Scientist: The target is a 4-fold beta flower domain-containing protein from Chloroflexota.

Target sequence: MITETPLVPIYMTNGDVGAFMAYPYIFNCEGEWIGWVSSDRIIYSTHGHYVGWLAEGPRILRKLADGYNRPRMDIIPPFTLRIKPPAISPLAPMMPELTFGEMDVLLDRPDMMPPVDFGELREDMD

Starting minibinder: MHLTRKDKNILAYFAYFKDQLGIDIPSLSDDEVLEKFAAYMKMLVFLGYDKKSVSRIARVYIAEVKAQ

Structure prediction before any mutation:
Amino acid sequence: MITETPLVPIYMTNGDVGAFMAYPYIFNCEGEWIGWVSSDRIIYSTHGHYVGWLAEGPRILRKLADGYNRPRMDIIPPFTLRIKPPAISPLAPMMPELTFGEMDVLLDRPDMMPPVDFGELREDMD
Amino acid sequence: MHLTRKDKNILAYFAYFKDQLGIDIPSLSDDEVLEKFAAYMKMLVFLGYDKKSVSRIARVYIAEVKAQ
């Protein structure tokens, strides 16, 4: 049985599930912690580096022109650094096509949201 | 009466959430079920679903389960 925190799929543009959100935390399909979302729908990596935003779908989108020089944002890590992803999720809803200059992070650049190793956070990474 | 495409998406979420909660809806009052769904309904609003639609479809889902 999963906790009272809702677990909501985050889709990729191809319609597949790319991650799961247990607000404010985001886990990959292996259940590893890969980032988090602010109340303003901004997506950050586990090390607090800006990634993009939570867009319709939901999906994680980023503008290709976005830089990497934004200030870091800290968050308290989840108590459990791994979850058990559900085996079945709702079908992805219809989603708008990506506009010119946008990319789907989980589909195109999953390396922007690397998982945290168990028992340790990589605070010296940039 | 008529469910929009977005209403059907919300309904599918409640079936998914019921499985996550592991609650026995027929054994609970409607208000007790809504209380257990409260965080889930808030999450749907965060995702961009209309608050009135989320509340309405929650009650539709509860009624459907209890009619089974």

All structures and outcomes here are computed predictions, not measurements.

What happens when the binder takes N9L and Y13E?

Colleague: Predicted binding is much weaker, and the mutant has no reliable pose. Binder Asn9 only grazes target Pro93, while Tyr13 lies loosely against target Val8, Pro9, Tyr11 and Pro58. A charged glutamate may suit that mostly nonpolar patch poorly, but either change could be responsible. The starting design remains the running best.

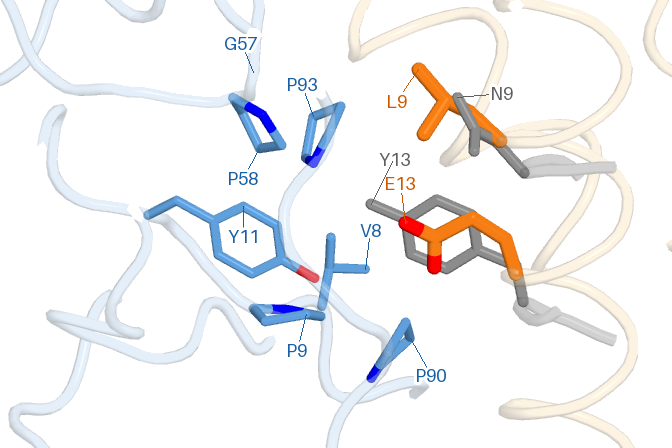
Y13E and N9L near target Val8, Pro9, Tyr11, Pro58 and Pro93, with old side chains in gray, new ones in orange and target residues in blue. Throughout, dashed lines are the polar contacts of just the one model drawn; only those that persist from model to model count as bonds in the text.

Scientist: What about A39S and Y40H, in the binder's second helix?

Colleague: This mutant outperforms the start in silico. Both positions rest on target Pro6 before and after, and the binder's new Ser39 adds a hydrogen bond to the backbone of target Glu4. A small hydroxyl suits an exposed backbone, although the gain could equally come from His40. Both changes carry forward into the running best.

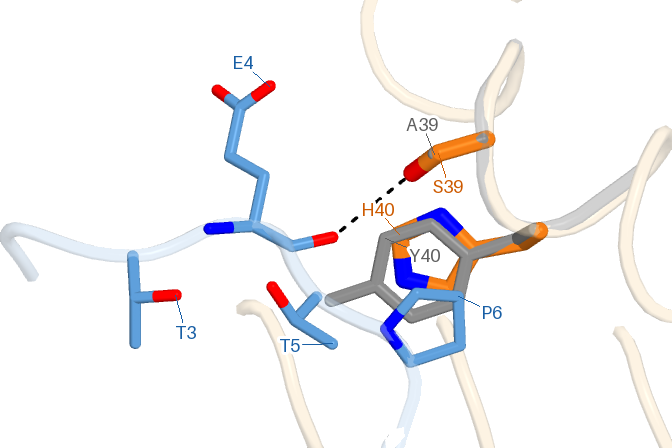
Y40H and A39S beside target Glu4, Thr5 and Pro6.

Scientist: From there, how do F17L and S39D fare?

Colleague: They give a much weaker predicted binder, so neither stays. The pose shifts, with Leu17 on target Pro6 where Phe17 met Val8. Asp39 holds no lasting contact, perhaps because its charge is unwelcome near target Glu4. Binder Gln20 also loses its hydrogen bond to target Leu7, and Met43 leaves Pro6. A few new contacts apparently fail to compensate.

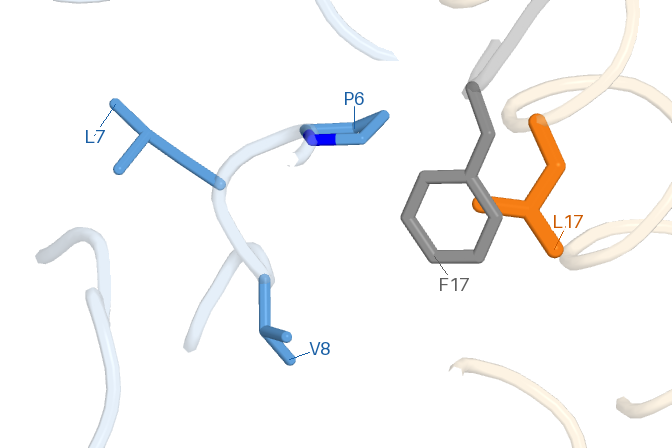
F17L near target Pro6, Leu7 and Val8.

Scientist: And R5Y with F46R?

Colleague: The mutant underperforms badly in silico, with no dependable placement on the target. In the running best, binder Arg5 leans on target Met94. Phe46 lies against target Met21, Tyr23, Val37, Ser39, Arg41 and Leu54, and its backbone hydrogen-bonds to Arg41. Putting a positive charge in that largely hydrophobic site, beside another arginine, is a plausible cause, though R5Y may contribute.

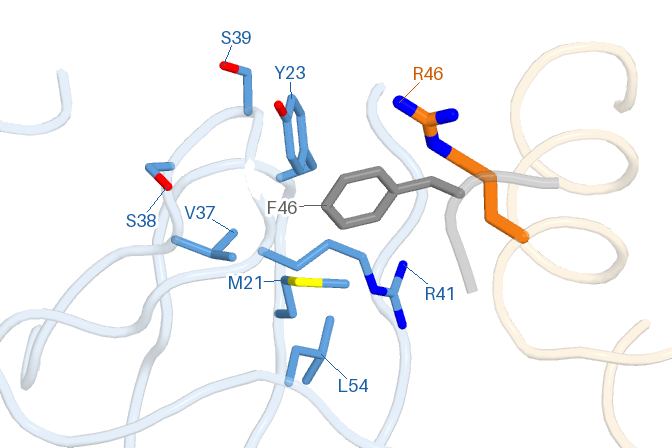
F46R among target Met21, Tyr23, Val37, Arg41 and Leu54.

Scientist: Suppose that position stays nonpolar, with F46V and L47Y?

Colleague: Again, predicted binding is far weaker. No trustworthy pose emerges, so the new contacts are unknown. Valine probably cannot cover the surface that the binder's Phe46 ring does, and tyrosine may be too bulky where Leu47 meets target Pro58. Both original residues stay.

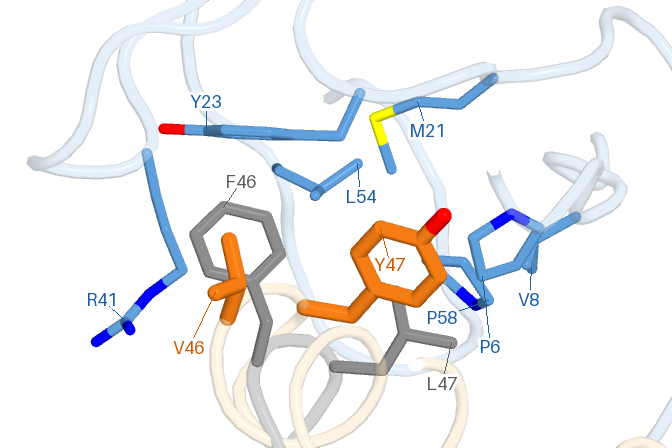
F46V and L47Y near target Met21, Tyr23, Arg41, Leu54 and Pro58.

Scientist: What do F17W and L21R do in the first helix?

Colleague: Predicted binding is about the same. Trp17 trades the phenylalanine's contact with target Val8 for Pro6 and a hydrogen bond to the Leu7 backbone, while binder Met43 and Leu47 pick up Val8. Arg21, like the leucine, only skims the target near Glu4. Meanwhile, binder Tyr16 and Gln20 lose their hydrogen bonds to Leu7, and binder Ser39 loses its bond to Glu4. Gains and losses seem to cancel, and the running best stands.

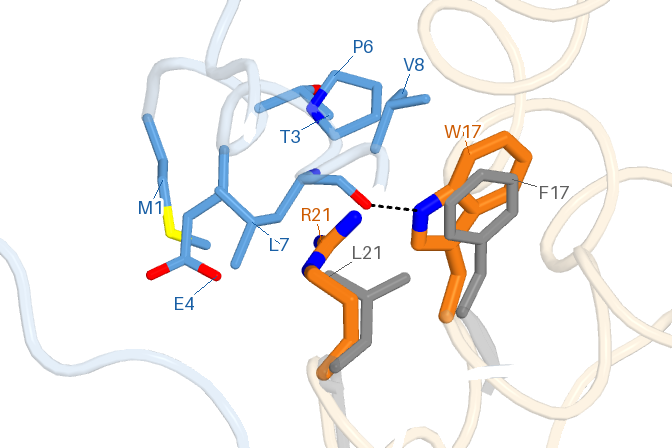
F17W and L21R beside target Thr3, Glu4, Pro6, Leu7 and Val8.

Scientist: How about H40Y and F46L?

Colleague: That is expected to be a much weaker binder, without a credible pose, and it is dropped. Tyrosine at binder position 40 already sat on target Pro6 in the starting design, so suspicion falls mainly on F46L. Leucine is hydrophobic but lacks a broad, flat face to lay against target Tyr23 and Arg41.

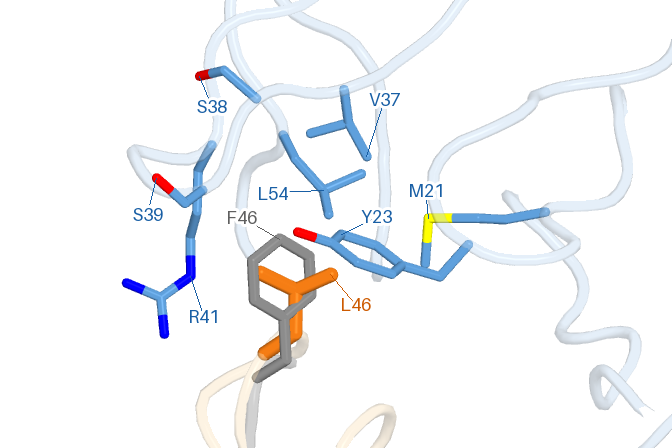
F46L among target Met21, Tyr23, Val37, Arg41 and Leu54.

Scientist: What if N9T accompanies F17W?

Colleague: Predicted binding is stronger, and this mutant becomes the running best. Thr9 only brushes target Pro93, as the asparagine did. Trp17 again lies on target Pro6 and hydrogen-bonds to the Leu7 backbone, using an indole NH that phenylalanine lacks. Binder Met43 and Leu47 take over Val8.

The binder gives up the hydrogen bonds from its Tyr16 and Ser39, and Phe46 leaves target Ser39. This time, however, binder Gln20 keeps its bond to Leu7. That may explain the difference from the L21R pairing, but neither change can be credited alone.

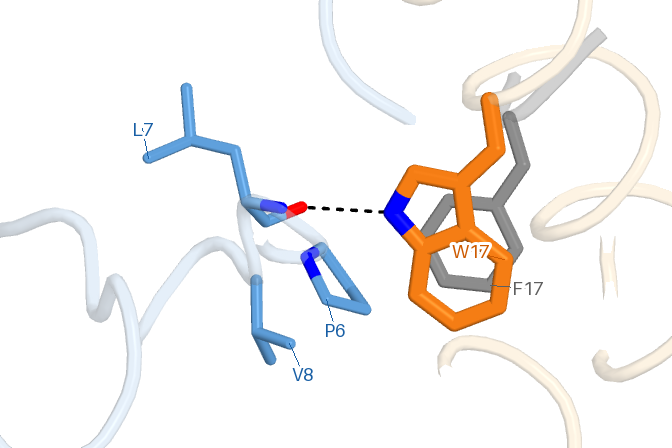
F17W against target Pro6, Leu7 and Val8.

Scientist: With those two in place, what comes of W17F and H40F?

Colleague: In silico, the mutant underperforms by a wide margin. Phe17 cannot make the tryptophan's hydrogen bond and hardly reaches target Leu7. Phe40 still meets target Pro6, but binder Met43 slips off that proline. Since Phe17 served in earlier designs, the loss of histidine may matter too. Trp17 and His40 stay.

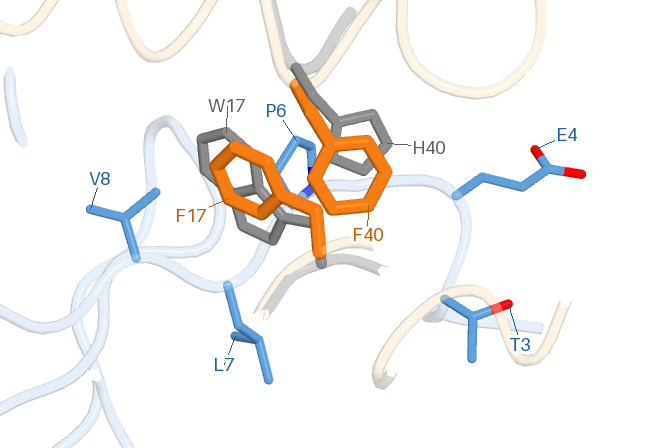
W17F and H40F near target Glu4, Pro6, Leu7 and Val8.

Scientist: And Y13V with M43F?

Colleague: Predicted binding is far weaker, with no convincing pose, so both are discarded. Binder Met43 fits against target Pro6, Val8 and Tyr23, where a rigid ring may be too large. Valine also removes Tyr13's light cover over target Pro9, Tyr11 and Pro58. Either could upset the fit.

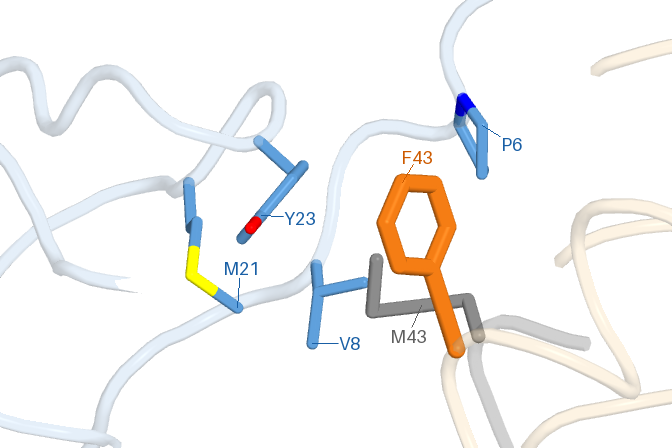
M43F near target Pro6, Val8, Met21 and Tyr23.

Scientist: What is the effect of S39A and K51E?

Colleague: The mutant is level with the running best in silico and does not replace it. Binder Ser39 has already lost its hydrogen bond in this design, and alanine rests on target Pro6 just as serine does. Position 51, in the binder's third helix, has no persistent target contact with either charge.

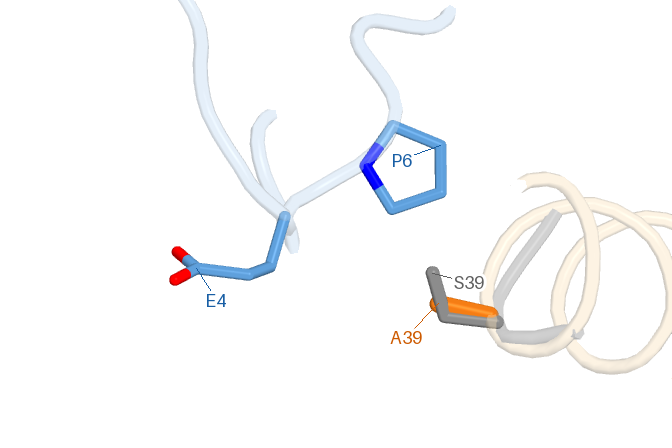
S39A beside target Glu4 and Pro6.

Scientist: Then S39A with M43I?

Colleague: Predicted binding is essentially unchanged. Ala39 stays on target Pro6. Ile43 keeps the methionine's contacts with target Pro6, Val8 and Tyr23 and adds Met21, while binder Phe46 regains target Ser39. Isoleucine seems to fit, but the extra contacts bring no clear benefit, and neither change is kept.

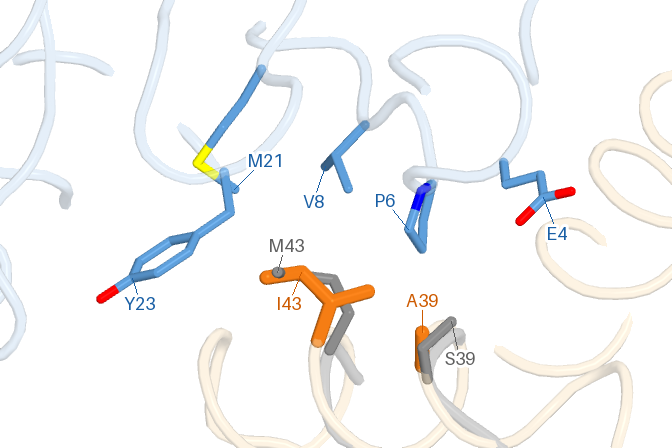
M43I and S39A near target Pro6, Val8, Met21 and Tyr23.

Scientist: And M1P alongside S39A?

Colleague: This is expected to bind about as well as the running best, which stays. The binder's first residue has no stable target contact as methionine or proline, and Ala39 again sits on target Pro6. The serine hydroxyl looks dispensable here.

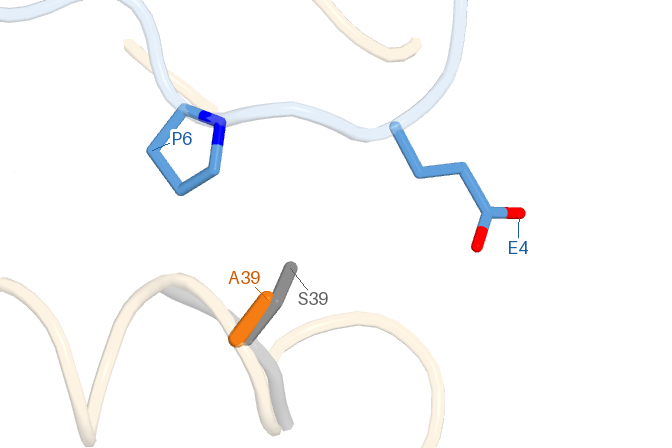
S39A next to target Glu4 and Pro6.

Scientist: How does H40L do with K51E?

Colleague: It underperforms heavily in silico and is set aside. Leu40 still touches target Pro6, and binder Phe46 regains target Ser39, but Met43 loses Pro6, as it did in the H40F mutant. Glu51 makes no lasting contact and was tolerated earlier, which points to H40L. Histidine and tyrosine both offer a ring with a polar group, and the site may prefer that, though the contacts don't show why.

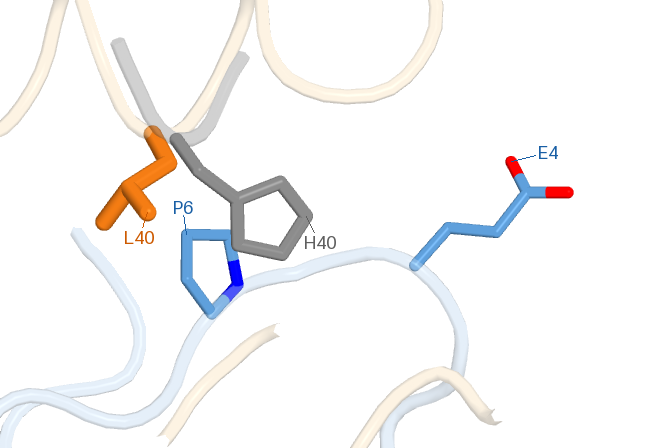
H40L beside target Glu4 and Pro6.

Scientist: What about Y16V and Q20D?

Colleague: Predicted binding is weaker, so the running best holds. Binder Tyr16 spans target Pro9, Pro86, Ser89 and Pro90, whereas valine reaches only Pro90, joined there by binder Ala12 and Tyr13. Gln20 hydrogen-bonds to the backbone of target Thr5 and Leu7. Aspartate, shorter and without an amide to donate a bond, loses that hold. Both losses could contribute.

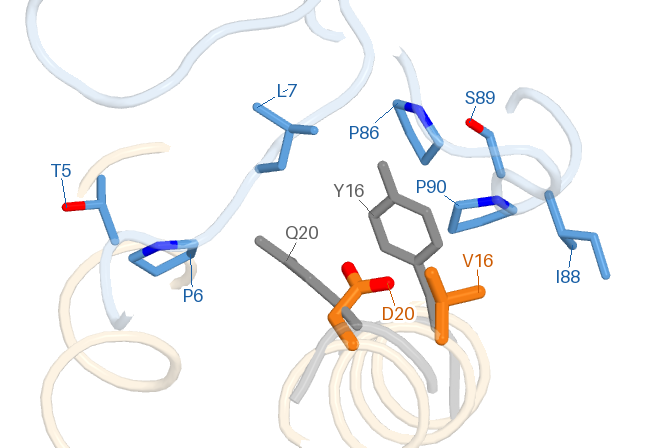
Y16V and Q20D near target Thr5, Leu7, Pro86, Ser89 and Pro90.

Scientist: And Y16I with M43L?

Colleague: The mutant is expected to be a far weaker binder. Ile16, like valine, retains only target Pro90, which suggests that these prolines favor a long aromatic side chain. Leu43 keeps the methionine's partners, while binder Tyr13 gains target Val8 and binder Ser39 loses Pro6. The contacts don't explain why the drop exceeds that of the Y16V mutant, so M43L cannot be assumed harmless. Neither change stays.

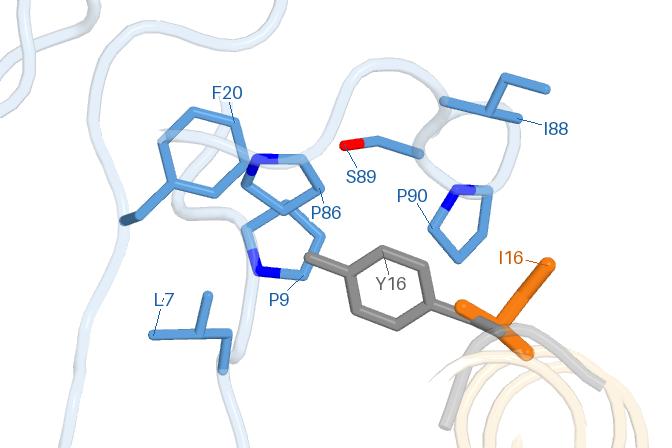
Y16I near target Pro9, Pro86, Ser89 and Pro90.

Scientist: Which design comes out best overall?

Colleague: The one carrying N9T, F17W, A39S and Y40H. Its predicted binding is much stronger than the start's, and its interface is modelled with confidence.

Final sequence: MHLTRKDKTILAYFAYWKDQLGIDIPSLSDDEVLEKFASHMKMLVFLGYDKKSVSRIARVYIAEVKAQ

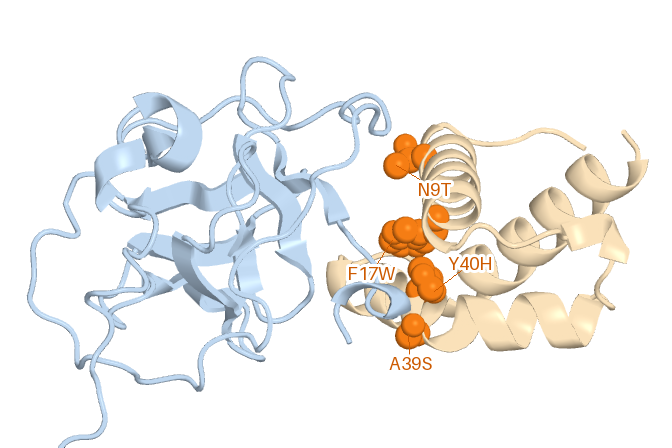
The whole final complex, with the target in pale blue, the binder in pale orange and the side chains that differ from the start as orange spheres.

Scientist: So what does this target want from a binder?

Colleague: The predictions favor two helices that grip target Thr5 through Pro9, with aromatic rings on either side. On the binder's first helix, that means Tyr16 across the target's prolines, Trp17 on Pro6 and bonded to the Leu7 backbone, and Gln20 bonded to the backbone of Thr5 and Leu7. Arg5 adds a contact with target Met94.

On the binder's second helix, they favor Phe46 against target Tyr23 and Arg41, and Leu47 on Val8 and Pro58. Around target Pro6, they favor serine or alanine at binder position 39, histidine at 40, and methionine or isoleucine at 43. Binder positions 1 and 51 appear tolerant.

Because the changes come in pairs, individual blame is uncertain. Still, the predictions argue against replacing the binder's rings at 13, 16 or 46, placing aspartate at 20 or 39, or putting leucine or phenylalanine at 40 or 43.